# Fitting a helical minibinder to an Enterococcus glyoxalase family protein

This site on a glyoxalase family protein from Enterococcus poses a mixed chemical problem. Nonpolar side chains lie among amides, histidines and acids, so a binder must cover greasy surface without leaving polar groups stripped of water and short of partners. Our binder is a 64-residue miniprotein that meets the site with two helices.

Target sequence: MNHIEIYVANLANTVQFYHWLLVCNLEFELDTHWVNGVTFRQGDCYLVFVEVAKEKQSMGYNRTHIGLNHLAFWATSRLKVDQIHDQLTIMNPTTLLYDQLYPFAGGQNQYAVYFEDPDRIKLEVVAV

Starting binder: QLAIILKPYSEQLKLFKEMLDQMEEEEDNGDEENKEQYKQFKKQYKKMKKQYRKYYRRLKRASQ

This is the structural model for those sequences.
Amino acid sequence: MNHIEIYVANLANTVQFYHWLLVCNLEFELDTHWVNGVTFRQGDCYLVFVEVAKEKQSMGYNRTHIGLNHLAFWATSRLKVDQIHDQLTIMNPTTLLYDQLYPFAGGQNQYAVYFEDPDRIKLEVVAV
Amino acid sequence: QLAIILKPYSEQLKLFKEMLDQMEEEEDNGDEENKEQYKQFKKQYKKMKKQYRKYYRRLKRASQ
């Protein structure tokens, strides 16, 4: 995988959220930033977020429609997954998904936390 | 528990301050898109500072 590009509603919200998730927790770095976009990188893989004009935002994102259902990221350990879950329970508890099944919502062989980003894109952080 | 969120917040405040400083330099030569993004990032930065102070006060009370 070289990169994924995602359109977002509010770049400031996106940068705050993904800096917390990717840079503070998952060993990504902020690569570049320009007027309506940002790139986060881990090695040869990167994510691009671009804010779209307001008139392009009326349809929004819906993970139950045809398209992207979610993105999943490796955590370096089960402890890191627990740390992210703890941080979400303090900062953004309403973004957590399937929390009654934590940490095995993806099955007994998947130690993971599921949550939403600012645009309600579903995310998973998983460890072995 | 509150301590695990203060470090990320302080790092994010530093990032946003740096980004705002860069936007101010570009504002002298910038267009309407730059001005709109500056406003949006400045609004978010102010919100983040309030959240940081809120969590800091909660941590301080819990230690008493």
């Amino acid at each position: 995988m070289n990169h994924i590009e995602i359109y977002v509603a509010n770049l400031a919200n996106t940068v705050q959220f993904y800096h917390w998730l990717l840079v503070c927790n998952l060993e990504f770095e902020l690569d570049t930033h320009w007027v309506n976009g940002v790139t986060f990188r881990q090695g040869d893989c990167y994510l691009v977020f671009v804010e779209v004009a307001k008139e392009k935002q009326s349809m929004g994102y819906n993970r139950t429609h045809i398209g992207l259902n979610h993105l999943a990221f490796w955590a370096t350990s089960r402890l890191k997954v627990d740390q992210i879950h703890d941080q979400l329970t303090i900062m953004n508890p309403t973004t957590l998904l399937y929390d009654q099944l934590y940490p095995f919502a993806g099955g007994q062989n998947q130690y993971a936390v599921y949550f939403e980003d600012p645009d309600r894109i579903k995310l998973e952080v998983v460890a072995v | 528990q509150l301590a695990i969120i203060l470090k990320p917040y302080s790092e994010q405040l530093k990032l946003f301050k740096e980004m705002l400083d860069q936007m101010e330099e570009e504002e002298d030569n910038g267009d309407e898109e730059n001005k709109e993004q500056y406003k949006q990032f400045k609004k978010q930065y102010k919100k983040m500072k309030k959240q940081y102070r809120k969590y800091y006060r909660r941590l301080k009370r819990a230690s008493q």

All structures and outcomes here are computational predictions, not measurements. Each mutant is made from, and compared with, the best design so far, called the parent sequence.

## 1. F41G

Should the binder carry F41G, its predicted affinity falls sharply. In the parent sequence, F41 on helix 2 rests against the target's L11, A12 and V15, whereas the mutant cannot be placed reliably. Glycine probably leaves this nonpolar patch uncovered and may also loosen the helix. F41 stays.

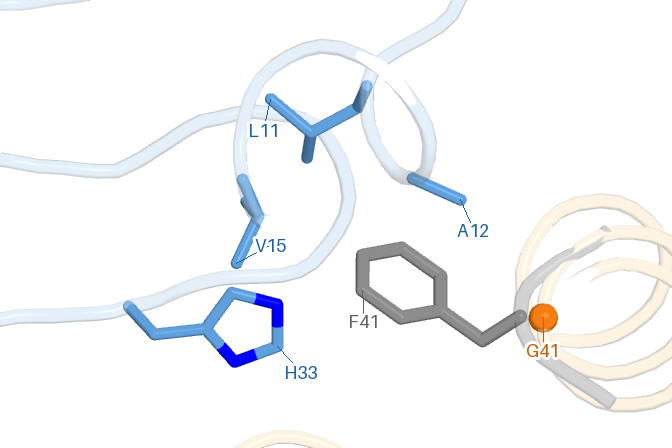
F41G is overlaid on the earlier design's pose, with the old side chain gray, the new residue orange, and target L11, A12, V15 and H33 blue. Throughout, dashed lines are the polar contacts of just the one model drawn; the text follows the consensus of the predictions, so the two can differ.

## 2. E11A

Following E11A, the binder is expected to bind about as tightly as the parent sequence. On helix 1, glutamate and alanine alike only graze the target's H19 and C24, suggesting that the charge contributes little here. The substitution is not kept.

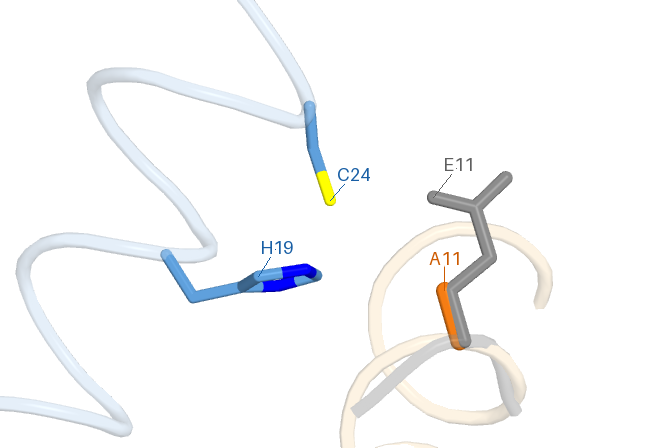
E11A is shown beside target H19 and C24.

## 3. Q37T

Q37T leaves the modelled hold on the target looser. Q37, on helix 2, lies against target V35 and hydrogen-bonds to target E51. Threonine still touches V35 and bonds to its backbone, but seems too short to reach E51. Among other shifts, binder I4 and I5 lose contact with target Q87. Q37 remains.

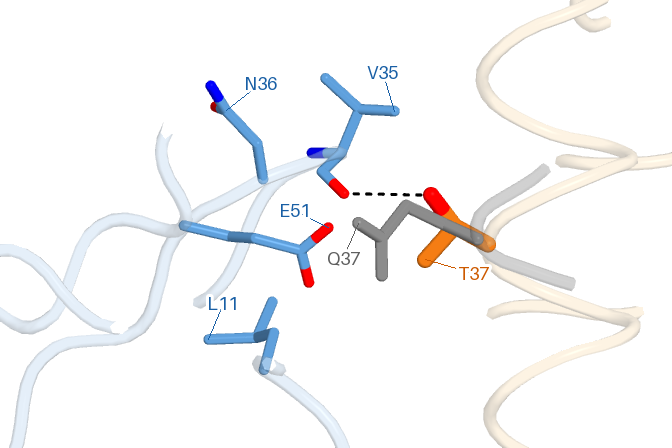
Q37T is shown with target V35, N36 and E51.

## 4. L15V+F16W+N34D

When L15V+F16W+N34D is introduced, predicted binding is greatly weakened. On the parent sequence's helix 1, L15 covers target H19 and L30, and F16 covers target A12, V15 and Q16; N34 on helix 2 only skims target V35. The mutant has no dependable pose and is dropped. Valine may fall short or tryptophan may crowd the surface, but their effects cannot be separated.

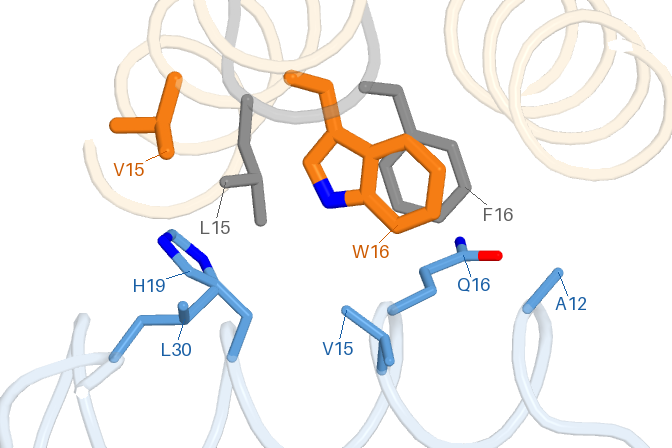
F16W and L15V are shown with target A12, V15, Q16, H19 and L30.

## 5. N34Y+Q37K+M48L

Should the binder carry N34Y+Q37K+M48L, all on helix 2, its computed affinity rises. Y34 lies against target V35 and hydrogen-bonds to its backbone, where asparagine hardly reached. K37 keeps the V35 contact, bonds to target N36, and replaces glutamine's hydrogen bond to target E51 with a salt bridge. L48 touches target Q16 as methionine did.

Charge pairing and better coverage of the loop are both plausible contributors, though neither is isolated. This mutant becomes the parent sequence.

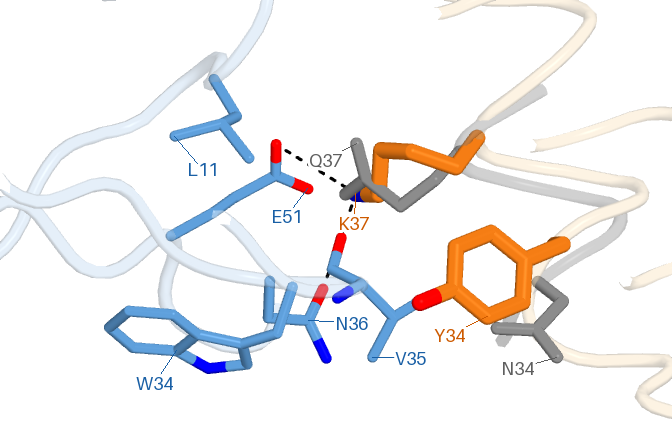
Q37K and N34Y are shown with target V35, N36 and E51.

## 6. P8S+E11D+F16R

Following P8S+E11D+F16R, the binder is predicted to bind far less tightly. In the parent sequence, P8 meets target W20 and C24, and E11 also touches C24. The mutant yields no trustworthy complex and is discarded. Replacing the F16 ring with a charge beside nonpolar target A12 and V15 is a likely cost, although the other helix 1 substitutions may share the blame.

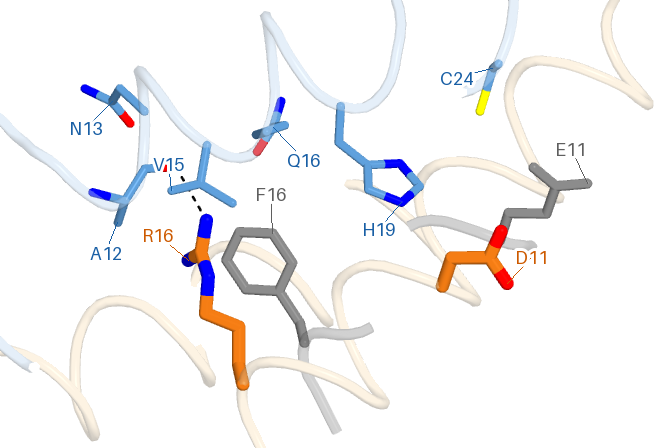
F16R and E11D are shown with target A12, V15, Q16, H19 and C24.

## 7. Q44S

Q44S leaves the predicted hold much looser. Q44, on helix 2, sits against target A12 and Q16 and hydrogen-bonds to the latter. With serine, the binder's placement becomes uncertain. Serine may be too small to cover this spot, and it also favors helices less than glutamine does. Q44 stays.

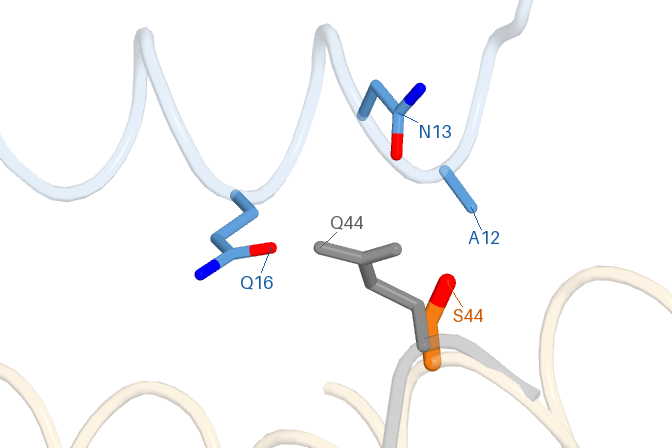
Q44S is shown beside target A12, N13 and Q16.

## 8. E11Y+F16Q+K37F

When E11Y+F16Q+K37F enters the parent sequence, modelled binding is severely weakened. No reliable pose emerges, so only the old contacts can guide us. F16Q removes the ring over target A12 and V15, K37F removes the charge paired with target E51, and E11Y adds bulk near target C24. Any of these could hurt, and none is kept.

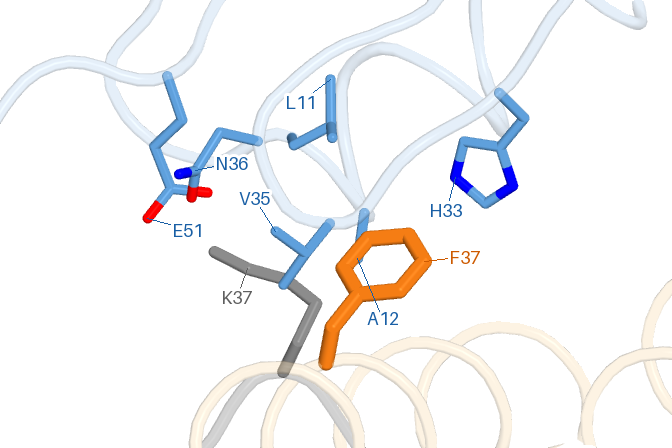
K37F is shown with target H33, V35, N36 and E51.

## 9. I5F

Should the binder carry I5F, its affinity is expected to fall. Early in helix 1, either side chain contacts target Q87, I90 and M91. However, binder I4 loses a backbone hydrogen bond to target Q87, and binder Y55 loses its bond to the backbone of target I90. The larger ring may push these neighbors out of position. I5 is retained.

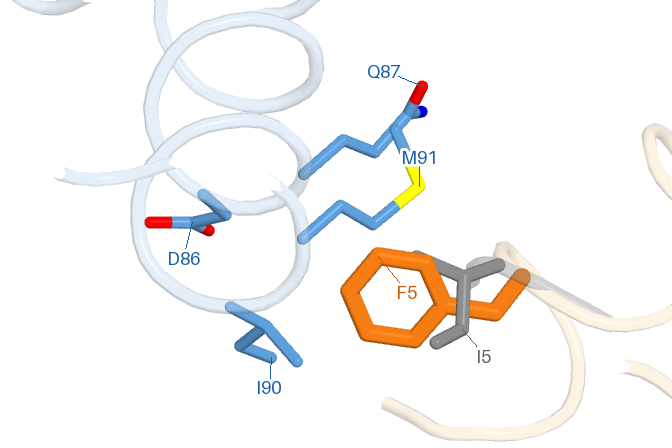
I5F is shown with target D86, Q87, I90 and M91.

## 10. P8N

Following P8N, the binder is predicted to bind more tightly. Asparagine preserves proline's contacts with target W20 and C24 and adds a hydrogen bond to target Q87, although binder I4 and I5 let go of that residue. The new amide may explain the gain, and removing proline may also steady helix 1. This mutant is the new parent sequence.

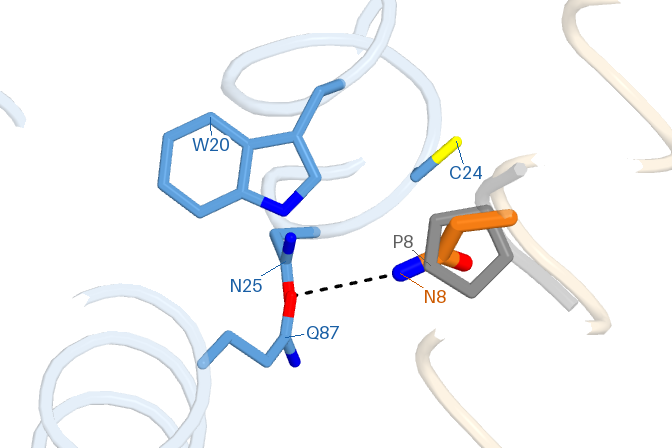
P8N is shown with target W20, C24, N25 and Q87.

## 11. Q12T+M19L+K37R+Q40E

Q12T+M19L+K37R+Q40E leaves the computed hold about as it was. On helix 1, T12 trades hydrogen bonding with target Q16 for a bond to target H19, and L19 touches target H33 as methionine did.

On helix 2, R37 keeps the salt bridge and also reaches target L11 and the V35 backbone. E40 bonds to target N10 and the L11 backbone, but brings negative charge near target E51, to which glutamine had bonded. Gains and costs may cancel, and the parent sequence stands.

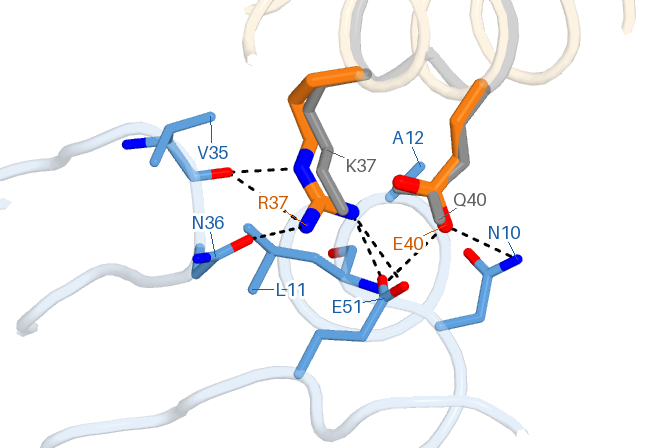
Q40E and K37R are shown with target N10, L11, V35, N36 and E51.

## 12. Q12N+F16L+Q44E+Y55I

When Q12N+F16L+Q44E+Y55I is introduced, predicted binding is weakened. N12 bonds to target H19 and the Q16 backbone, and E44 still covers target A12 and Q16. But L16 only brushes target V15, and I55 on helix 2 scarcely reaches target I90, where the aromatic rings had sat closely. Lost packing is a reasonable, unproven explanation. The mutant is set aside.

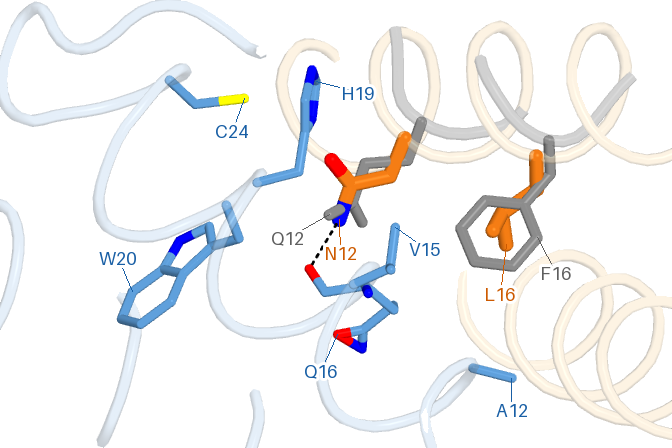
Q12N and F16L are shown with target A12, V15, Q16 and H19.

## 13. Y9K+E33R+Q40I

Should the binder carry Y9K+E33R+Q40I, its modelled affinity drops steeply. In the parent sequence, Y9 on helix 1 touches target M91. On helix 2, E33 touches target V35, while Q40 bonds to target E51 and the A12 backbone. Isoleucine's side chain cannot make those bonds, and lysine may suit M91 poorly, but without a credible pose the cause stays open. Nothing is carried forward.

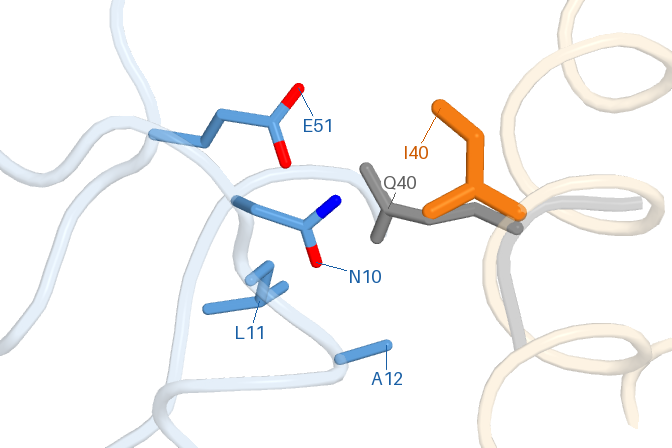
Q40I is overlaid on the earlier design's pose beside target N10, L11, A12 and E51.

## 14. M19T+Y34W+K37N

Following M19T+Y34W+K37N, the binder is expected to bind much less tightly. T19 still meets target H33, but binder W34 loses tyrosine's bond to the target V35 backbone and only skims that residue. N37 bonds to that backbone while giving up target N36 and E51. This echoes Q37T and suggests that reach matters at position 37, though the other substitutions may contribute. The parent sequence is unchanged.

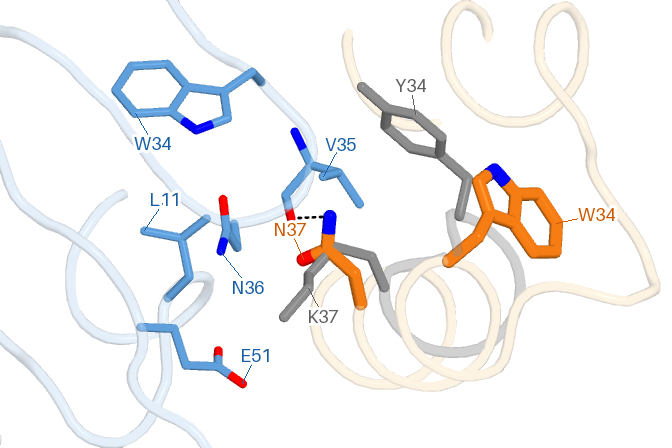
K37N and Y34W are shown with target V35, N36 and E51.

## 15. F41D

F41D leaves the predicted hold far looser. Aspartate gives up the ring's packing against target L11, A12 and V15, making only glancing contact with target A12 and H33. Binder Y34 also loses target V35. Together with F41G, this suggests that the patch needs a substantial nonpolar partner, and a carboxylate would be costly to bury there. F41 stays.

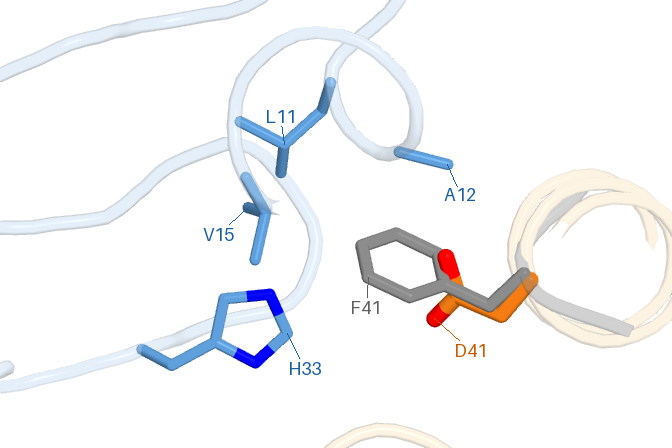
F41D is shown with target L11, A12, V15 and H33.

## 16. Q22H

When Q22H is introduced, computed binding is essentially unchanged. Q22, late in helix 1, hydrogen-bonds to target H33, whereas histidine rests against it. The two interactions appear to be worth about the same, and Q22 is retained.

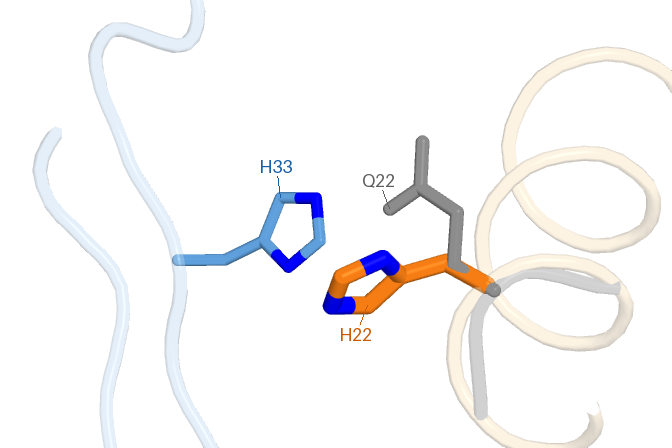
Q22H is shown beside target H33.

## 17. Q1M+Q12T+Q44V+A62E

Should the binder carry Q1M+Q12T+Q44V+A62E, its predicted affinity rises. At the amino terminus, Q1 hardly reached target I90, while M1 lies across target D86, Q87 and I90. T12 again shifts its hydrogen bonding from target Q16 to H19. V44 keeps glutamine's contacts with target A12 and Q16, suggesting that the earlier serine lacked bulk more than an amide. Position 62, late in helix 2, has no lasting contact before or after.

Binder I5 also regains target Q87, and binder Y55 regains target M91. Fuller coverage of that target helix may drive the gain, but no single substitution can take the credit. This mutant becomes the parent sequence.

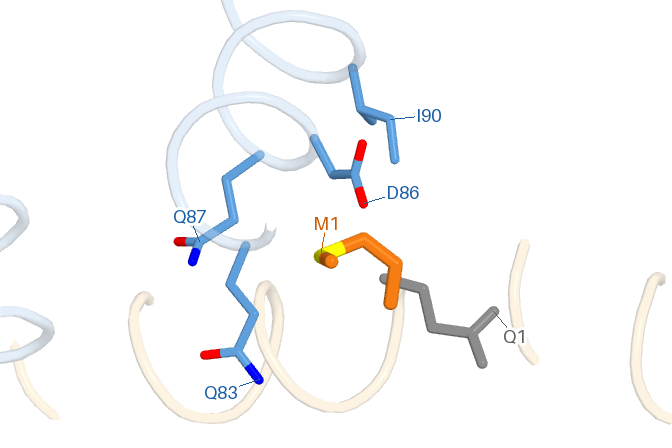
Q1M is shown with target Q83, D86, Q87 and I90.

## 18. Q40D

Following Q40D, the binder is predicted to bind about as tightly as the parent sequence. Aspartate loses glutamine's packing against target N10 and A12, along with its hydrogen bonds, and sits near the like charge of target E51. Binder Y55 gains a bond to the target I90 backbone, but the contacts do not readily explain such tolerance. Q40 is kept.

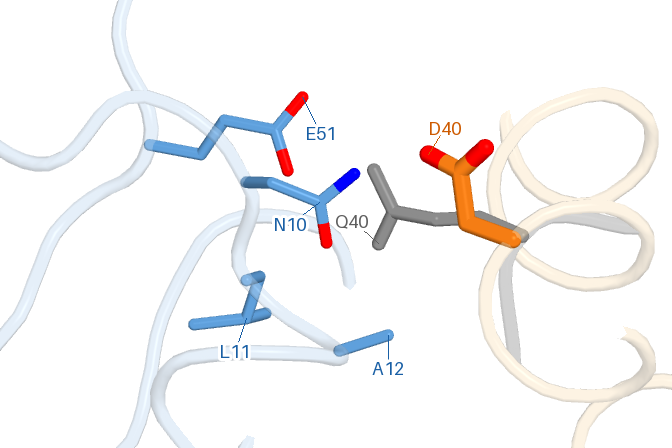
Q40D is shown with target N10, L11, A12 and E51.

## The resulting design

The best design is mutant 17, predicted to bind far better than the start. It carries Q1M+P8N+Q12T+N34Y+Q37K+Q44V+M48L+A62E.

Final sequence: MLAIILKNYSETLKLFKEMLDQMEEEEDNGDEEYKEKYKQFKKVYKKLKKQYRKYYRRLKRESQ

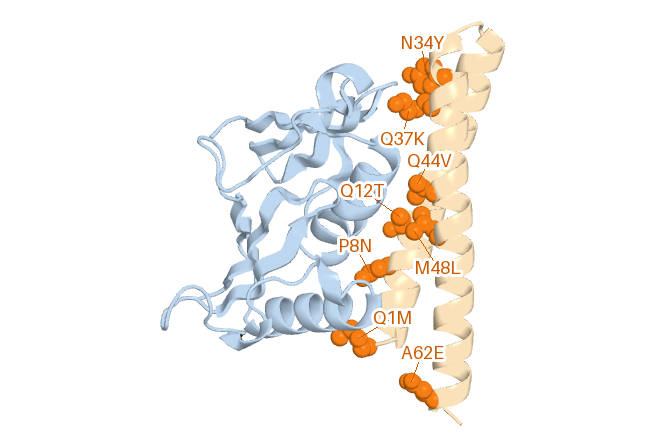
The whole final complex is shown with the target pale blue, the binder pale orange, and side chains that differ from the start as orange spheres.

## What this target wants from a binder

The predictions favor nonpolar cover over target L11, A12 and V15, supplied by binder F41 and F16. Single substitutions support F41 directly, while the case for F16 rests on combined mutants. Nearby, binder position 44 appears to need enough bulk to cover target A12 and Q16, which glutamine and valine both provide.

Around target V35, N36 and E51, they favor a long, positive side chain at binder position 37 together with tyrosine at 34. Toward the other end, they favor binder N8 bonding to target Q87, with binder M1, I5, Y9 and Y55 covering the helix around target I90 and M91. Of that group, only N8 and I5 are supported by single substitutions.

Binder positions 11, 22 and 40 tolerate the single substitutions tried, so a modelled hydrogen bond is not always an important one. The predictions argue against glycine or aspartate at 41, serine at 44, phenylalanine at 5 and short side chains at 37, and, less directly, against replacing the ring at 16.